Student: What surface does this nanobody cover on its target, the bacterial ATP-dependent Clp protease adapter protein ClpS? Here are the two chains.

Target: MSTDVPVPPSGPASPGPQEAGQVAVLDRPEADVPWVTLVWNDPVNLMSYVTWVFQTHFGYSRAKAETLMMQVHQEGRAAVSHGTREKVEADTEAMHSYGLWATFQKDD

Starting binder: QVQLQESGGGLVQAGGSLRLSCTTSGFTFRYPVGSWFRQAPGEEREFVGEILIPNGRTRYADSVKGRFTISRDNAKNTFYLQMNSLKTEDTAVYYCARTRGPYAAGGYDLDDVPWGQGTQVTVSS

Structure prediction before any mutation:
């Protein structure tokens, strides 16, 4: 996969709606089941760019970033981060701002 | 629960244009991919294209690339298929879907999608 055309920079993705002023329930965190950020294969993004994004945003070593990038390329997707819904949603929005195909869901 | 409504189908002459709409309701942040498929009589359902709604990234089947464009209007919870330079081979029932991952990267099997009725597009010569 290939001689992909570099992606023009997209504008920043708007964050998904967050309800301002929401009252926190102190004893009930939403993170009972871990959430996961998924990055999906997209032939327009160069493998080196994807590696760079994982190093830059997550602070991963080159070896870890390359492992995740190869999962995206070879397996069609990779779980690139885990955590609370808030963390994973923010990671997903960051991946969108880098121009990647990213989604999030509860970890099975 | 996400609900979908396709609209905009009809009869059009070859070389003409038509715009389909897929209006969604419910919580759509969990299903950020909007996809279009089509099925001609006696044929398997065929991928047409998809959009990652938050950042506008699109992908198309080779048979429609350059002629069809997918876009979105997030204020209306709607995404569109603009079909230009229509050919008789584009005659089919068109379906939309909202999914968790992209079809082209193996994000789901077509058998798992709760397809609606679709909208008929007929291209006459």
């Amino acid at each position: 996969m290939s001689t992909d055309v570099p992606v023009p920079p997209s504008g920043p993705a708007s964050p998904g709606p967050q309800e301002a002023g929401q009252v926190a329930v102190l004893d009930r965190p939403e993170a009972d089941v871990p959430w996961v950020t998924l990055v999906w294969n997209d032939p327009v993004n160069l493998m080196s760019y994807v590696t760079w994004v994982f190093q830059t945003h997550f602070g991963y070593s080159r070896a870890k970033a390359e492992t995740l990038m190869m999962q995206v390329h070879q397996e069609g997707r990779a779980a690139v981060s885990h955590g609370t819904r808030e963390k994973v949603e923010a990671d997903t929005e960051a991946m969108h701002s880098y121009g990647l195909w990213a989604t999030f869901q509860k970890d099975d | 629960q996400v609900q979908l409504q396709e609209s905009g189908g009809g009869l059009v002459q070859a070389g003409g244009s038509l715009r389909l709409s897929c209006t969604t309701s419910g919580f759509t942040f969990r299903y950020p991919v909007g996809s279009w498929f089509r099925q001609a009589p006696g044929e398997e359902r065929e991928f047409v294209g998809e959009i990652l709604i938050p950042n506008g990234r699109t992908r198309y089947a080779d048979s429609v690339k350059g002629r069809f464009t997918i876009s979105r209007d997030n204020a209306k919870n709607t995404f569109y298929l603009q079909m230009n330079s229509l050919k008789t081979e584009d005659t089919a029932v068109y379906y939309c879907a909202r999914t968790r991952g992209p079809y082209a990267a193996g994000g789901y099997d077509l058998d798992d999608v709760p397809w609606g009725q679709g909208t008929q597009v007929t291209v006459s010569s």

Tutor: It covers a patch of strands carrying the target's Trp40, Thr103 and Phe104, neighbouring loops with Asp42 and Trp101, and the helical residues Arg85 and His96. Numbering runs sequentially along each chain, not by an antibody scheme. Every structure and binding effect here is computed, not measured. Each variant is compared with the parent sequence, meaning the best design so far.

Student: Is P32V expected to increase the binder's affinity for the target?

Tutor: No, a decrease is expected. The binder's Pro32, in CDR1, rests against Thr103 on a target strand, and valine does the same, so the contacts don't explain the loss. Proline's ring restricts the backbone and may help hold this loop in shape. The swap is dropped.

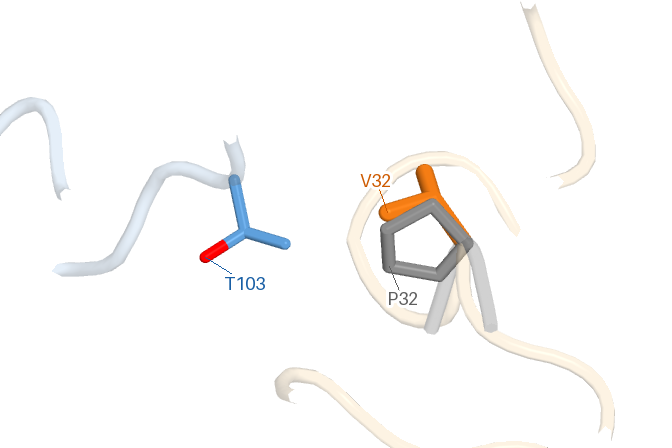
P32V beside target Thr103, with the old side chain in gray, the new one in orange and the target in blue. These views use one predicted model apiece and draw its polar contacts as dashes; the text goes by what most predictions agree on, which may be fewer bonds.

Student: Is complex formation favoured or disfavoured by L52A?

Tutor: Strongly disfavoured, in the prediction. Leu52 in the binder's CDR2 lies against the target's Trp101, whereas the alanine variant has no reliable placement on the target. A lone methyl group probably cannot cover the indole ring as leucine does.

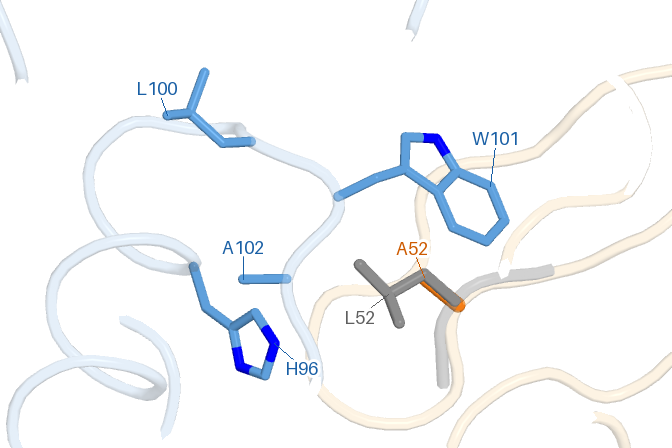
L52A, with the variant laid onto the earlier design's pose, near target His96, Leu100, Trp101 and Ala102.

Student: Should I expect G107E to leave binding intact, or change it?

Tutor: Expect a change, much for the worse. The binder's Gly107, in CDR3, only grazes the target's Trp40, and with glutamate the binding arrangement becomes uncertain. Such a light contact hardly explains the loss, but glycine may permit a loop shape that other residues resist.

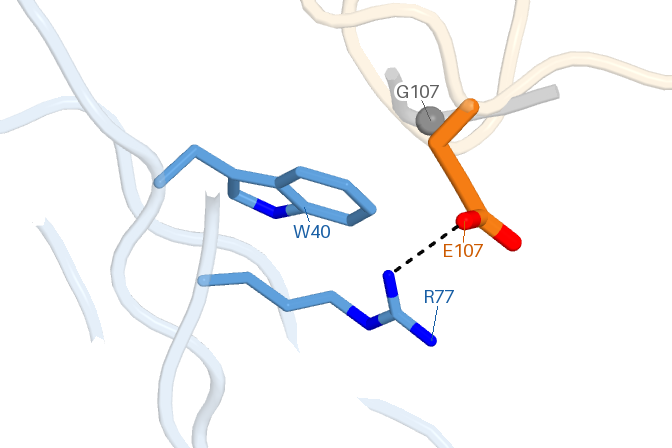
G107E with target Trp40 and Arg77.

Student: Is G101S bad news for binding?

Tutor: It is predicted to be neither good nor bad. Gly101 in the binder's CDR3 brushes the target's Trp40 and Thr103, while serine sits more fully against Trp40. There seems to be room for a side chain but no evident reward, so the parent sequence keeps glycine.

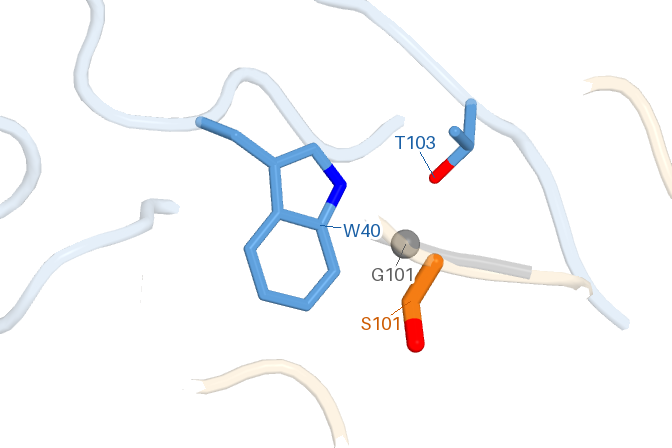
G101S with target Trp40 and Thr103.

Student: Is P102G expected to raise affinity?

Tutor: No, it is expected to lower it. The binder's Pro102, also in CDR3, touches both Trp40 and Trp101 of the target, and the glycine variant cannot be placed with confidence. Proline rings sit well against aromatic faces, so the swap plausibly removes useful nonpolar surface while also loosening the loop.

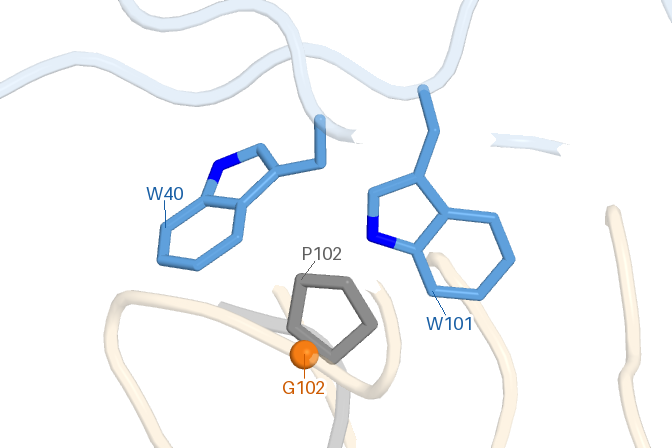
P102G with target Trp40 and Trp101.

Student: Does R100Y favour or disfavour the complex?

Tutor: It is computed to disfavour it. The binder's Arg100, in CDR3, makes a backbone hydrogen bond to the target's Thr103. Tyrosine loses that bond and only skims the target's Trp40, Thr103 and Gln105. Since tyrosine has the same backbone atoms, I infer that its ring shifts the loop.

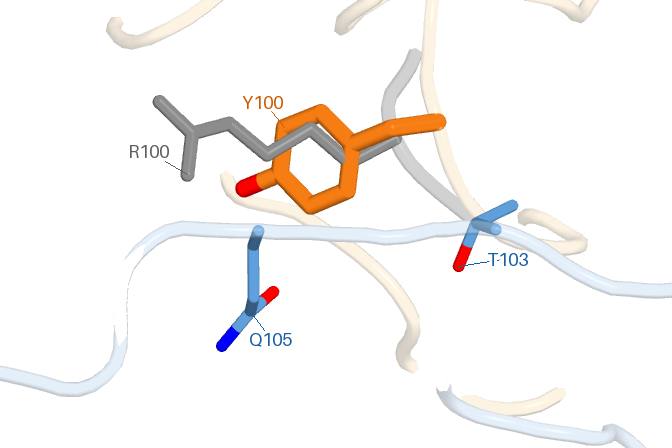
R100Y with target Thr103 and Gln105.

Student: Would P32Y leave binding as it is, or alter it?

Tutor: Predicted binding becomes far worse. Where the binder's proline meets the target's Thr103, tyrosine leaves no dependable picture of the complex. The large ring may not fit, and because valine also falls short, proline's compact, constrained shape seems to matter.

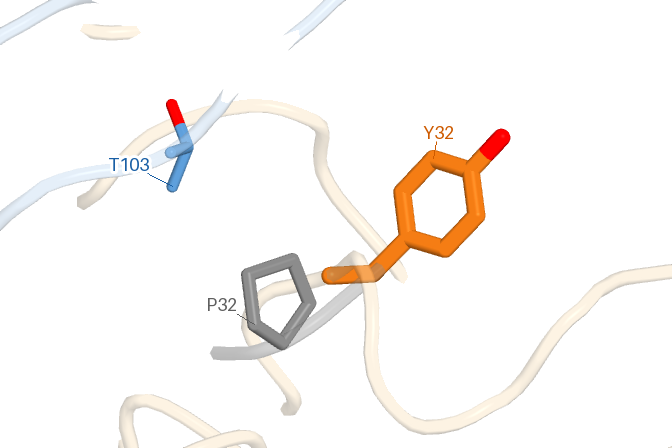
P32Y with target Thr103.

Student: Does L52W spell trouble for binding?

Tutor: Yes, serious trouble is predicted. The binder's leucine fits against the target's Trp101, but with tryptophan no convincing docking emerges. Taken with alanine, this suggests a site that needs a particular size and shape, which extra hydrophobic area cannot replace.

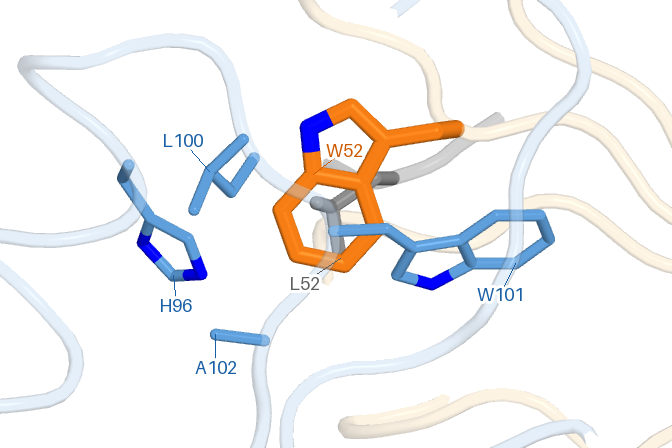
L52W with target His96, Leu100, Trp101 and Ala102.

Student: Should R57K increase affinity for the target?

Tutor: Yes, an increase is expected. Arg57 in the binder's CDR2 forms a salt bridge with the target's Asp42, hydrogen bonds to the backbone of its Gly99 and leans on its Trp101. Lysine retains all three interactions and adds packing against Gly99. Its slimmer tip may settle more easily among these target loops while still supplying the positive charge. This variant becomes the parent sequence.

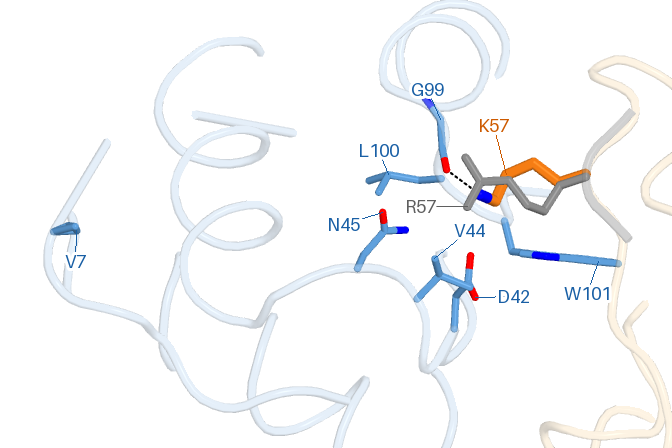
R57K with target residues including Asp42, Gly99 and Trp101.

Student: With Lys57 in place, is complex formation favoured or disfavoured by G107P?

Tutor: Heavily disfavoured, according to the prediction. The binder's glycine has just a glancing contact with the target's Trp40, and proline makes no lasting contact at all. Glutamate and proline are very different, yet both do badly, which supports the idea that CDR3 needs glycine's backbone freedom here.

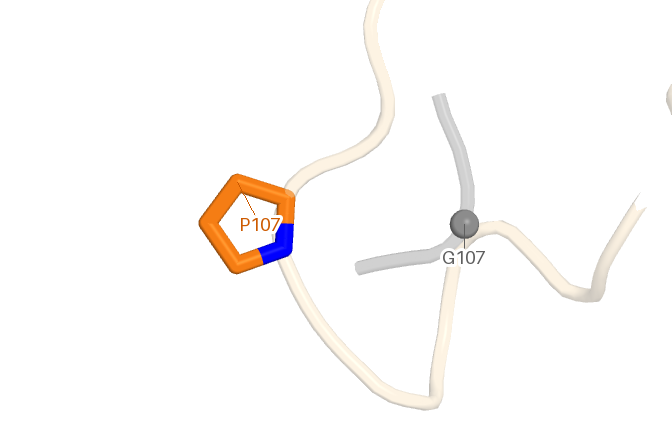
G107P, with the old binder laid onto the new pose and no target residue close enough to be drawn.

Student: Should I expect binding to stay the same with L52Y, or to change?

Tutor: Expect it to weaken greatly. The binder's Leu52 again starts against the target's Trp101, and the tyrosine variant has no trustworthy position on the target. As with tryptophan, a rigid, flat ring is probably a poor substitute for a branched aliphatic chain in this space.

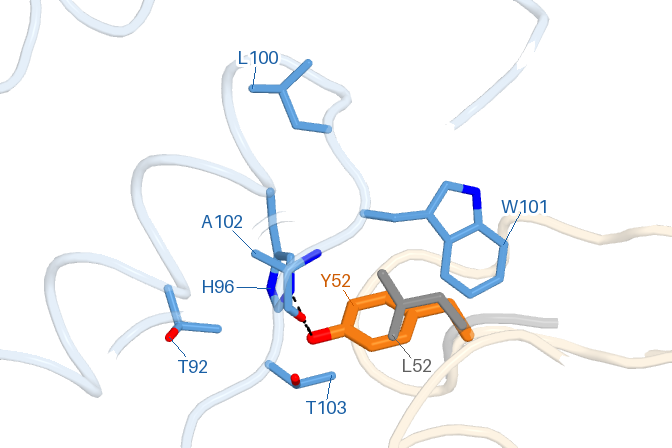
L52Y with target residues including His96, Leu100 and Trp101.

Student: Is G101E bad news for the binder?

Tutor: No, modelled binding is about the same. Glutamate lies against the target's Trp40, which glycine scarcely reaches. Elsewhere, binder Arg30 gains contact with target Phe104 and binder Leu52 with target His96, while binder Phe29 loses target Arg85. As with serine, the added contact brings no clear benefit, and the swap is not carried forward.

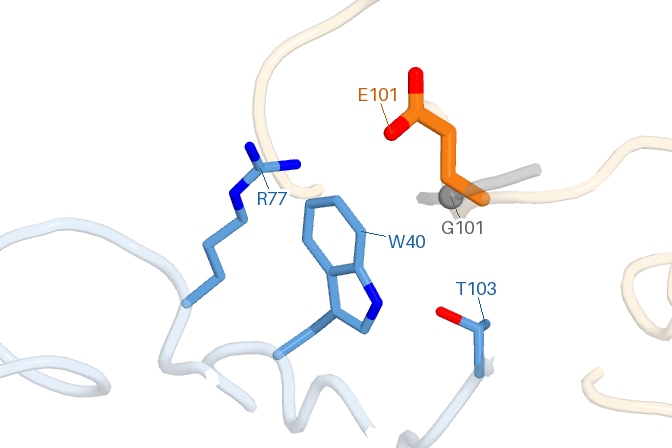
G101E with target Trp40, Arg77 and Thr103.

Student: Is higher affinity expected from E50I?

Tutor: No, a large decrease is expected. Glu50 in the binder's CDR2 sits against the target's Trp101, and with isoleucine the complex is poorly defined. A nonpolar residue might seem a natural partner for tryptophan, so that contact alone doesn't explain the result. Isoleucine branches close to the backbone and may fit badly, or glutamate's charge may help organize nearby binder residues.

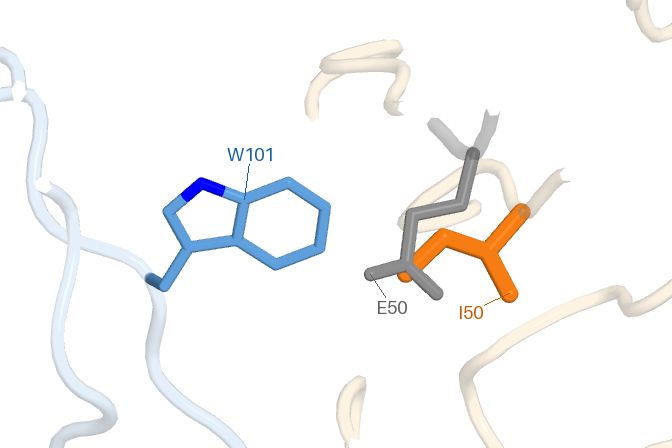
E50I with target Trp101.

Student: Is the complex favoured or disfavoured by R30F?

Tutor: Disfavoured, as computed. In the parent sequence, Arg30 of CDR1 has no persistent contact with the target. Phenylalanine reaches the target's Trp35 and Phe104, and binder Phe29 gains contact with target Glu89. These gains don't account for the loss, and they show that more contacts need not mean better predicted binding. Arginine stays.

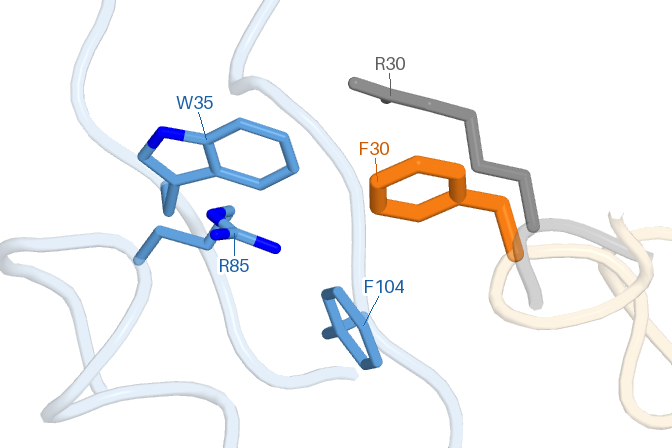
R30F with target Trp35, Arg85 and Phe104.

Student: Now that the parent sequence carries Lys57, does R100Y leave binding intact or change it?

Tutor: It changes predicted binding, much for the worse. Here the binder's Arg100 only brushes the target's Thr103 and Gln105, yet the tyrosine variant cannot be reliably positioned. Tyrosine loses in both backgrounds, whether or not there is a hydrogen bond to break, so arginine may be supporting the shape of CDR3.

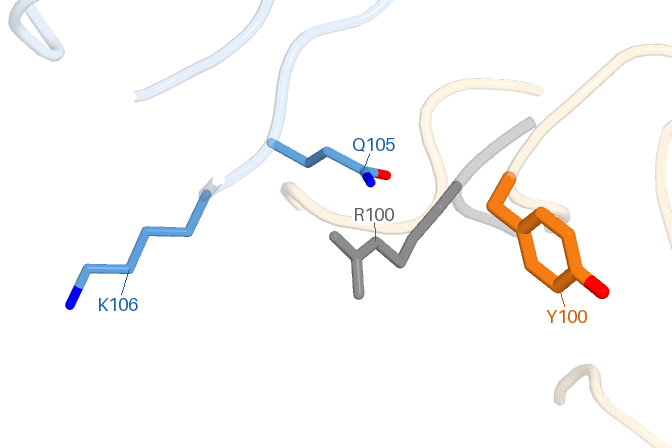
R100Y with target Gln105 and Lys106.

Student: Is F29S bad news for binding?

Tutor: No, the prediction is good news. Phe29 in the binder's CDR1 lies against the target's Arg85 and Phe104. Serine keeps the Phe104 contact and forms a hydrogen bond with Glu89 on a target helix. Binder Arg30 now rests on target Arg85 and Phe104, and binder Leu52 on target His96. A small hydroxyl group probably suits this charged edge better than a phenyl ring, and may leave its neighbour room to settle. The swap is kept.

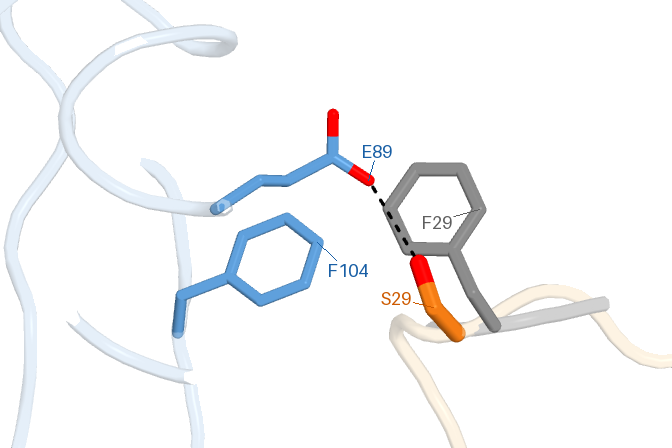
F29S, with the old binder laid onto the new pose, beside target Glu89 and Phe104.

Student: Which design comes out best overall?

Tutor: The one carrying R57K and F29S. It is predicted to bind far better than the starting binder, and its interface is modelled with confidence.

Final binder: QVQLQESGGGLVQAGGSLRLSCTTSGFTSRYPVGSWFRQAPGEEREFVGEILIPNGKTRYADSVKGRFTISRDNAKNTFYLQMNSLKTEDTAVYYCARTRGPYAAGGYDLDDVPWGQGTQVTVSS

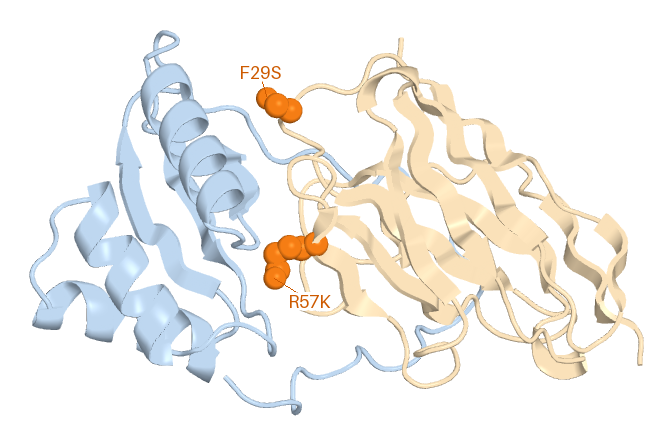
The whole final complex, with the target in pale blue, the binder in pale orange and the side chains changed by F29S and R57K as orange spheres.

Student: What does this target want from a binder, then?

Tutor: The predictions favour a close fit around the target's Trp101, which is met by the binder's Val33, Glu50, Leu52, Lys57, Arg59 and Pro102. In that group, they prefer leucine at 52 to either alanine or a large aromatic residue, and glutamate at 50 to isoleucine. They also prefer proline to glycine at 102, where the ring reaches the target's Trp40 as well.

Around that centre, they favour well-matched polar side chains: lysine at binder position 57 for the target's Asp42, and serine at 29 for its Glu89. The binder's Asn55 and Arg59 hydrogen bond to the target backbone, while Pro54 and Ala105 touch the target's His96 and Trp40 respectively, though no variant tests these positions.

They also favour keeping the binder's Pro32, Arg100 and Gly107, probably for loop shape, whereas position 101 accepts serine or glutamate without benefit. For predicted affinity, avoid adding aromatic bulk at binder positions 30, 32, 52 and 100, and don't assume that a residue is free to change just because it has little contact with the target.